Side-chain changes in a minibinder for a Clostridium multicopper oxidase domain-containing protein

Target, from the Clostridium multicopper oxidase domain-containing protein: MTKVTYNLTFKMPHFNFFTMNGKCYPSTDPLEVCYGDTVKVRFCNIQIHHHPIHLHGHQFKVVGADGFPIRKETQIYKNTILVASEETWAIEFIAKNPGIWPMHCHMPHHVTNNAAPGVGGMFTTVNYIDK

Starting binder, 86 residues: SKEGVIVFFSPYLTENSKRMMRLLLSDDIVRETSRKGLRSLAEEVRRKRKEAKSEEEKERLRQLERNFRVFKKAFRDAGFDFGISI

In the starting model, the binder's first strand paired through backbone hydrogen bonds with target T38, K40, R42, C44 and I46. Its first helix lay against target I46 and E86, and its second and third helices met target loops around F17, K23 and S27. All structures and effects reported here were computed, not measured. Each design was built on, and compared with, the best one up to that point, called the template. Residues belong to the binder unless assigned to the target.

1. L64F enlarged a third-helix leucine that grazed target S27. This binder was predicted to engage the target less tightly than the template did. No reliable pose was obtained, and so marginal a contact does not explain the loss.

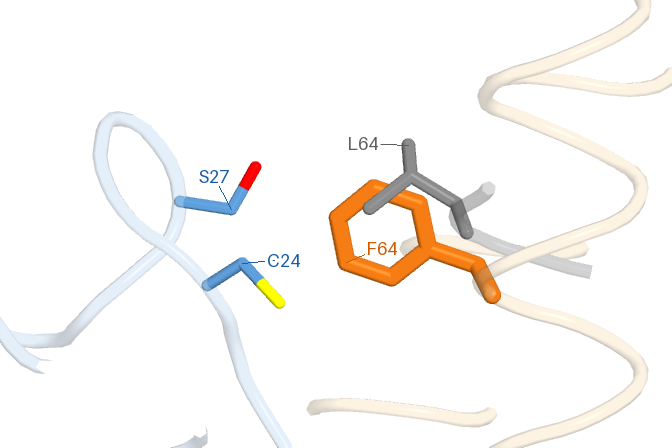
L64F near target C24 and S27, with the old side chain gray, the new one orange and target residues blue. Each close-up shows one of several predicted models, with close polar atoms joined by dashes; the discussion ignores those that don't recur across predictions.

2. I6E and V30E introduced two carboxylates. Strand residue I6 had rested against target V41 and F43, while V30, in the second helix, had no persistent target contact. The pair greatly worsened predicted binding, and the model could not place the binder with confidence. Burying a charge against nonpolar residues is a plausible cause, although V30E may have contributed.

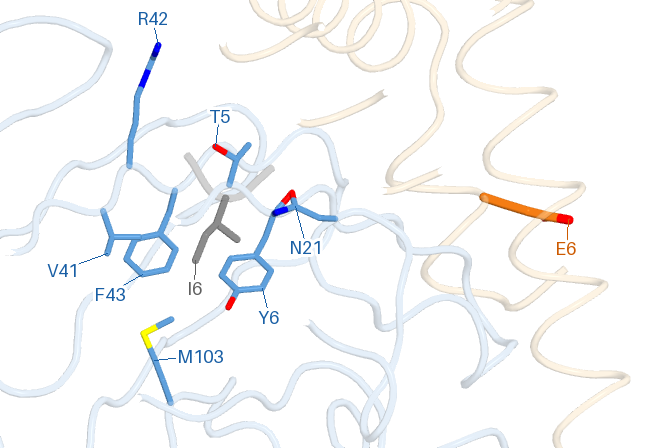
I6E overlaid on the template's pose, near target V41, R42 and F43.

3. F8M and S10G altered the strand's end and the following loop. F8 had occupied a pocket lined by target F43, N45, Q47, H51, I53, V83 and M122, and S10 had touched target I46 and Q47. The binder was predicted to bind about as before, and the template was retained. M8 kept most pocket contacts, G10 only skimmed the surface, and the F9 backbone gained a hydrogen bond to target T19. Methionine, being long and nonpolar, probably filled much of the ring's space.

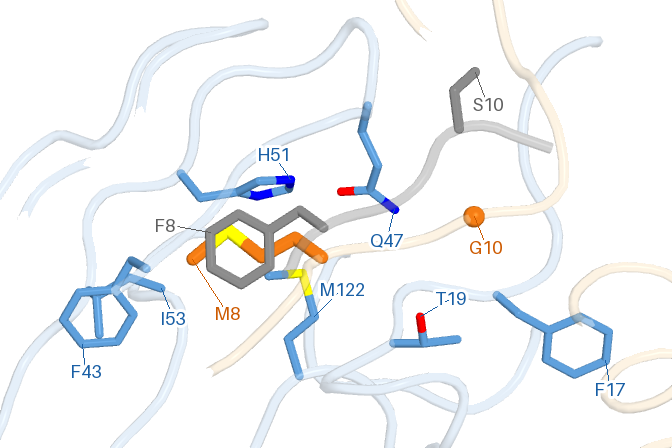
F8M and S10G with target F17, T19, F43, Q47, H51, I53 and M122.

4. S34W placed a large ring at a second-helix position that had no lasting contact with the target. Modelling indicated severely impaired binding and gave no dependable pose. The contacts offer no explanation, though tryptophan may have crowded the binder's own fold.

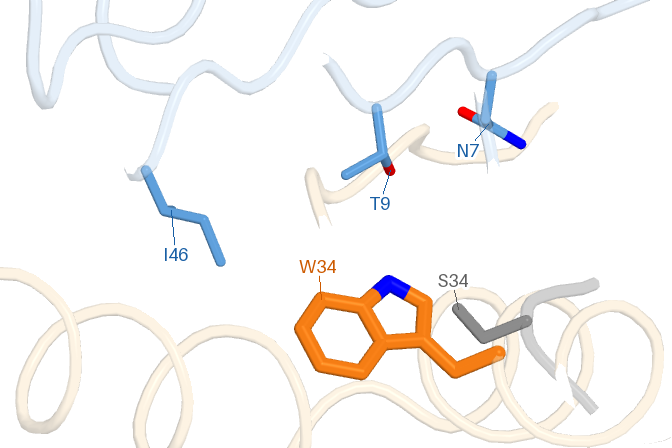
S34W near target N7, T9 and I46.

5. G4F added a side chain to a strand position that had made only backbone hydrogen bonds, with target K40 and R42. If tested, this design would be expected to come out ahead, and it became the template. F4 kept those bonds and nestled against target L31, V33, V39 and V41, while E3 gained a salt bridge to target R42. The ring apparently covered a hydrophobic patch that glycine had left vacant.

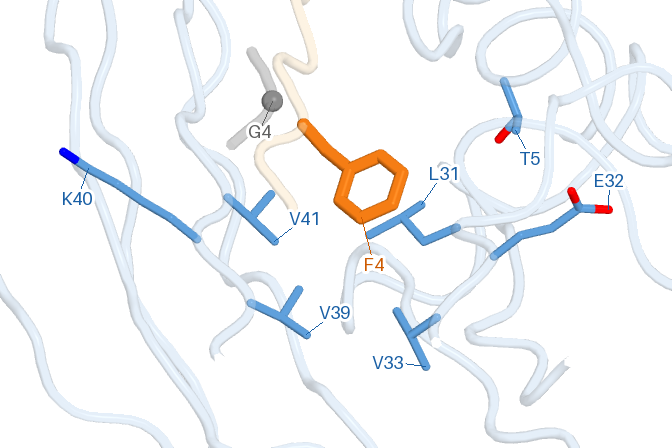
G4F with target L31, V33, V39, K40 and V41.

6. V7L lengthened a strand residue that had hydrogen-bonded through its backbone to target N21 and touched target C44 and I46. The binder was predicted to engage the target about as tightly as the template, which stayed in place. L7 kept the contacts with target N21 and C44 but lost that with I46, and the E3 salt bridge disappeared. The extra carbon seemed to find no useful new surface.

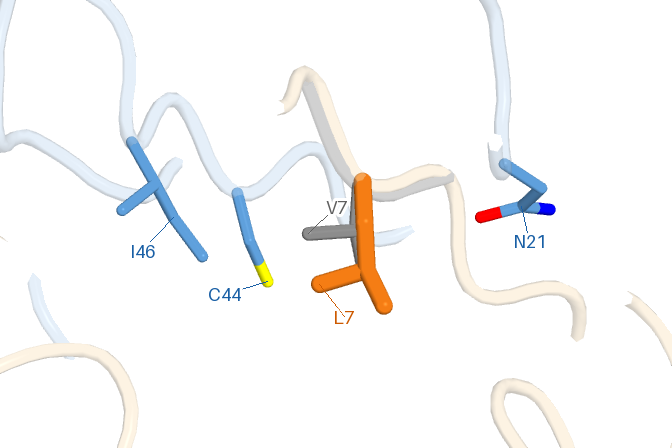
V7L with target N21, C44 and I46.

7. N16R replaced a first-helix asparagine that had hydrogen-bonded to target E86. The change improved predicted binding and was carried forward. R16 lay against target E86 and formed a salt bridge with it, so charge pairing probably accounted for the gain. Contacts also shifted elsewhere: P11 and V70 reached target F15, and the E3 salt bridge was lost.

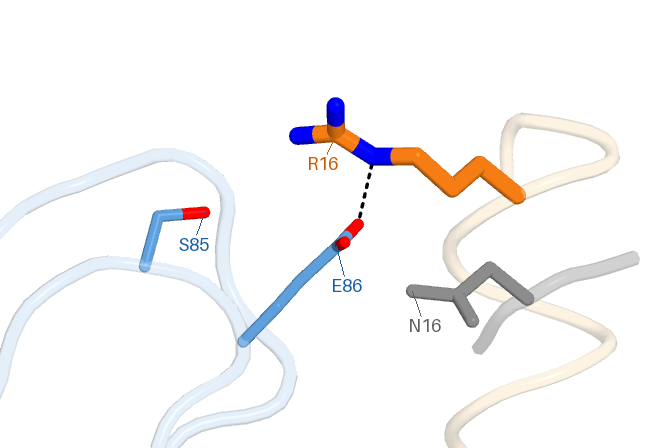
N16R with target S85 and E86.

8. V7L was applied to the template carrying R16, where valine still contacted target N21, C44 and I46. Predicted binding was essentially as before, and the change was not kept. L7 preserved the hydrogen bonds to target N21 but touched neither C44 nor I46 of the target, suggesting that the backbone did most of the work here.

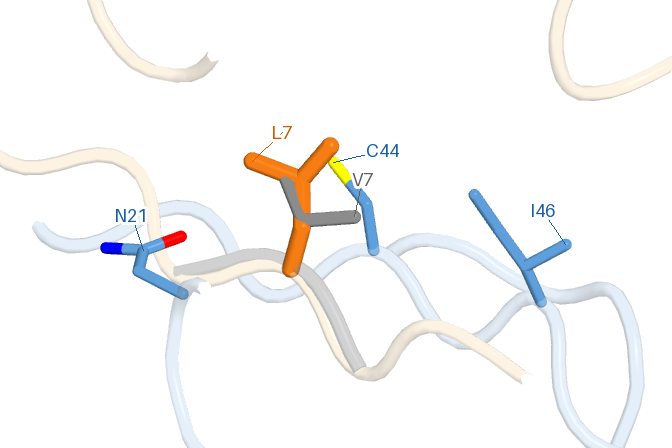
V7L in the R16 template, with target N21, C44 and I46.

9. P11K and M20F were made together. Loop residue P11 had leaned on target F15 and F17, and first-helix M20 on target E86 and E87. The calculation showed much weaker binding, with no trustworthy placement of the binder. Losing proline may have loosened the loop, or a rigid ring may have fitted poorly where methionine could bend; the two effects could not be separated.

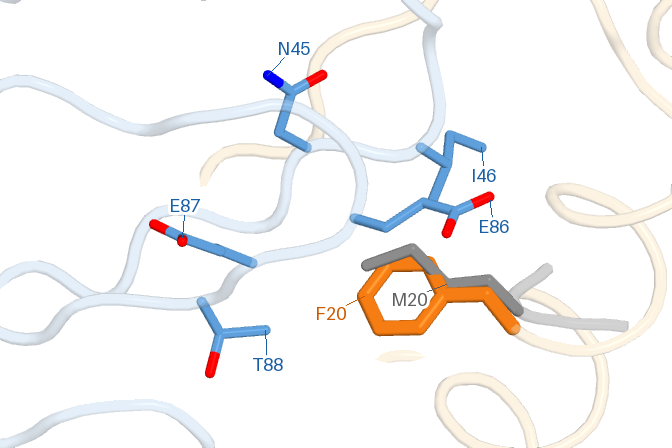
M20F near target I46, E86, E87 and T88.

10. S17Q and D27E each lengthened a polar side chain. S17, in the first helix, had only brushed target I46 and E86, and loop residue D27 had formed a salt bridge with target R42. This design was expected to come out ahead of the template, and both changes were adopted. Q17 settled against target I46 and E86 and hydrogen-bonded to the latter, while E27 maintained the salt bridge. N67 and V70 gained contact with target F17 as the contacts with target F15 lapsed. Glutamine's longer reach may have helped, but neither change was tested alone.

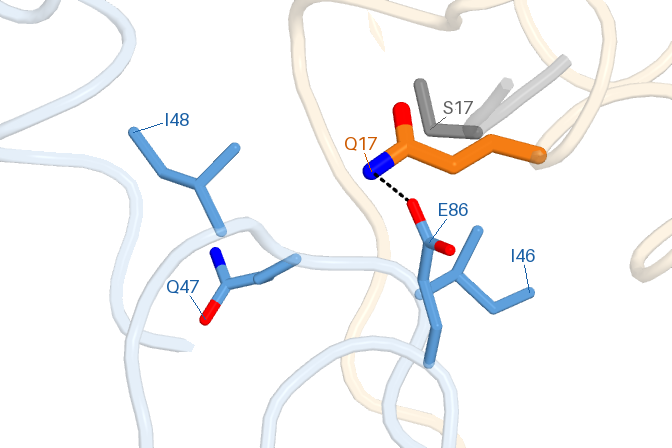
S17Q with target I46, Q47, I48 and E86.

11. F9W and V30L enlarged two hydrophobic residues. F9 had touched target N21 and hydrogen-bonded through its backbone to target Q47, and V30 had just reached target R42. The binder was predicted to engage the target far less tightly than the template did. Yet W9 added contacts with target G22 and I46, L30 met target C44, and F71 exchanged target N21 for F17. These contacts do not account for the loss, although either larger residue might have strained the fit.

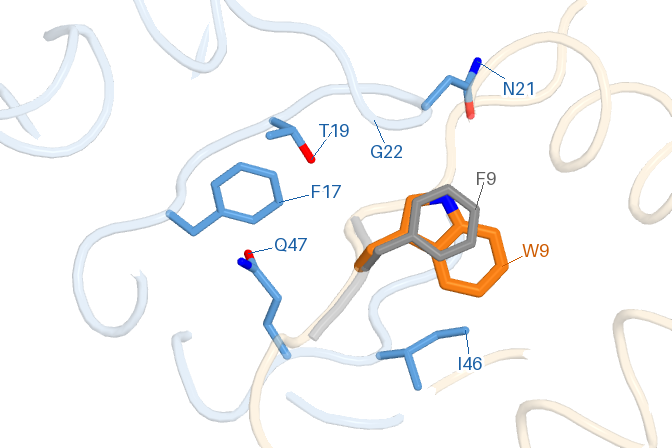
F9W with target F17, N21, G22, I46 and Q47.

12. I6E and F8V changed two strand residues. I6 had rested on target M20, V41 and F43, and F8 had filled the pocket around target H51, I53 and M122. Together they sharply worsened predicted binding and left the pose uncertain. As in design 2, glutamate would face nonpolar surface, and valine was probably too short for the pocket. Either could have been responsible.

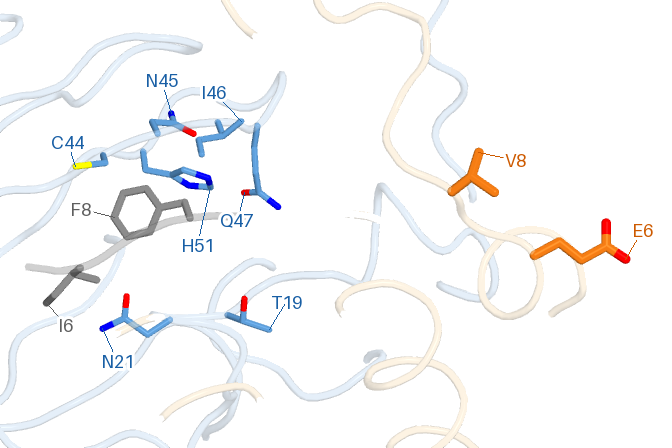
F8V and I6E overlaid on the template's pose, near target N21, C44, N45, Q47 and H51.

13. E44Q removed the charge from a second-helix residue that had hydrogen-bonded to target S27. The binder was now predicted to bind less readily. Q44 lost that bond and made only glancing contact with target K23 and S27. A carboxylate is the stronger hydrogen-bond acceptor and may also have benefited from the nearby lysine.

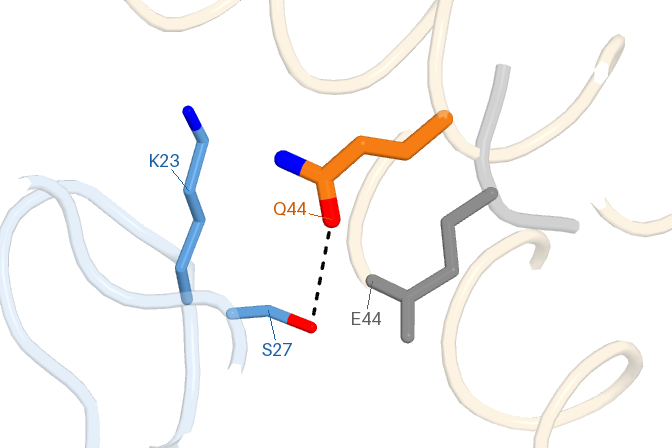
E44Q with target K23 and S27.

14. R66Q shortened and neutralized a third-helix residue that had lightly touched target N114. Computed binding was practically unaltered, and the template was retained. Q66 made no persistent target contact, consistent with a peripheral position that contributed little.

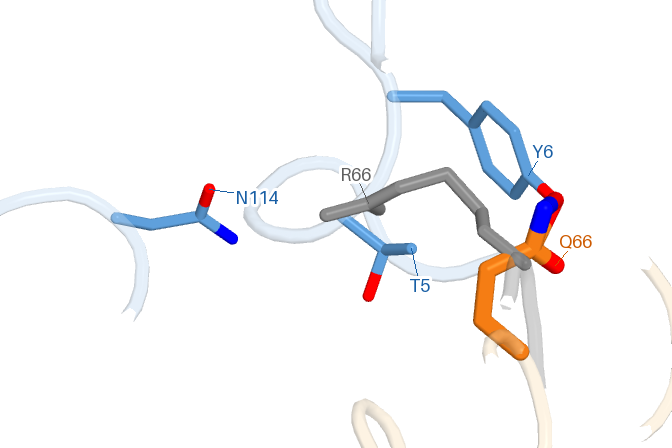
R66Q near target T5, Y6 and N114.

15. V7L was applied to the template that now included Q17 and E27, with valine again contacting target N21, C44 and I46. If tested, this design would be expected to come out far ahead, and it became the template. L7 kept all of valine's contacts, F9 gained target F17 and G22, and S10 hydrogen-bonded to target Q47. Since V7L had been neutral in designs 6 and 8, its benefit apparently depended on the background. Q17 and E27 may have let leucine fit while the adjoining loop settled, although the contacts do not establish this.

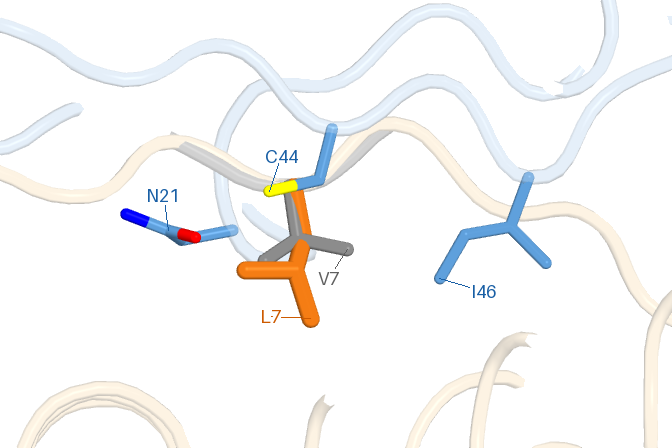
V7L in the Q17 and E27 template, with target N21, C44 and I46.

16. F8K put a charged side chain in place of the ring enclosed by target F43, N45, Q47, H51, I53 and M122. Predicted binding was much weaker than the template's. K8 hydrogen-bonded to target Q47 and the backbone of target F17 but lost target F43, N45 and I53, and both F9 and S10 lost their bonds to target Q47. Given that methionine was tolerated in design 3, the pocket probably required nonpolar bulk, for which lysine's new bonds could not compensate.

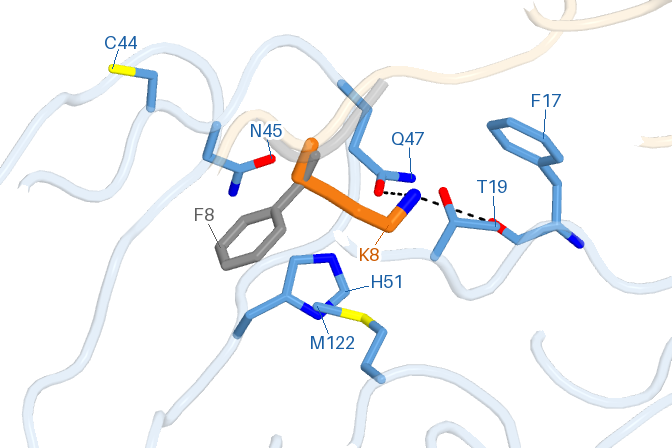
F8K with target F17, N45, Q47, H51 and M122.

17. E3R and I6L altered strand residues that had touched target K40 and target M20, V41 and F43, respectively. The pair greatly reduced predicted binding, and no convincing pose emerged. Arginine may have been repelled by target K40 and R42, or leucine may have suited the strand less well than β-branched isoleucine; the causes were not separable.

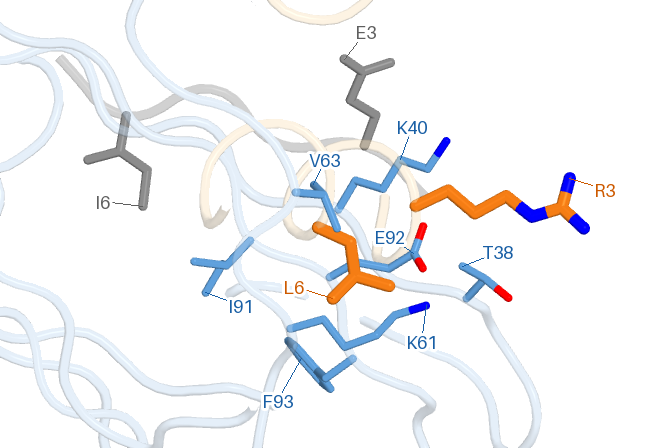
I6L and E3R overlaid on the template's pose, near target T38, K40, I91 and F93.

Design 15 was the best overall. It carried G4F, V7L, N16R, S17Q and D27E, had a confidently modelled interface, and was predicted to bind far better than the starting binder.

Final binder: SKEFVILFFSPYLTERQKRMMRLLLSEDIVRETSRKGLRSLAEEVRRKRKEAKSEEEKERLRQLERNFRVFKKAFRDAGFDFGISI

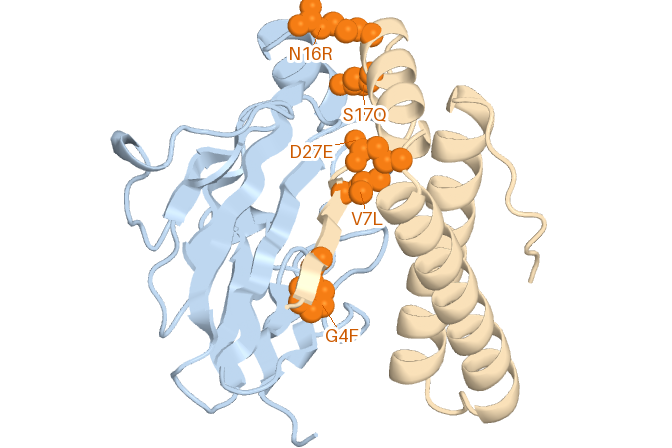
The final complex, with the target pale blue, the binder pale orange and side chains that differ from the start as orange spheres.

The predictions favored a binder strand paired with target residues 38 to 46 and anchored by nonpolar side chains. Position 4 benefited from an aromatic ring over target L31, V33, V39 and V41. Position 8 called for phenylalanine, or possibly methionine, in the pocket at target F43, H51, I53 and M122. Isoleucine appeared the safest choice at position 6, although it was never changed alone, and leucine at position 7 helped only once Q17 and E27 were present.

Around this strand, the models favored arginine at position 16 against target E86, glutamate at 44 beside target S27, and the combination of glutamine at 17 with glutamate at 27, facing target E86 and R42. Position 66 tolerated loss of its charge. The predictions argued against charge at position 8 and probably at 6, and against large rings at helix positions 34 and 64. They also disfavored the pairs P11K with M20F, F9W with V30L, and E3R with I6L.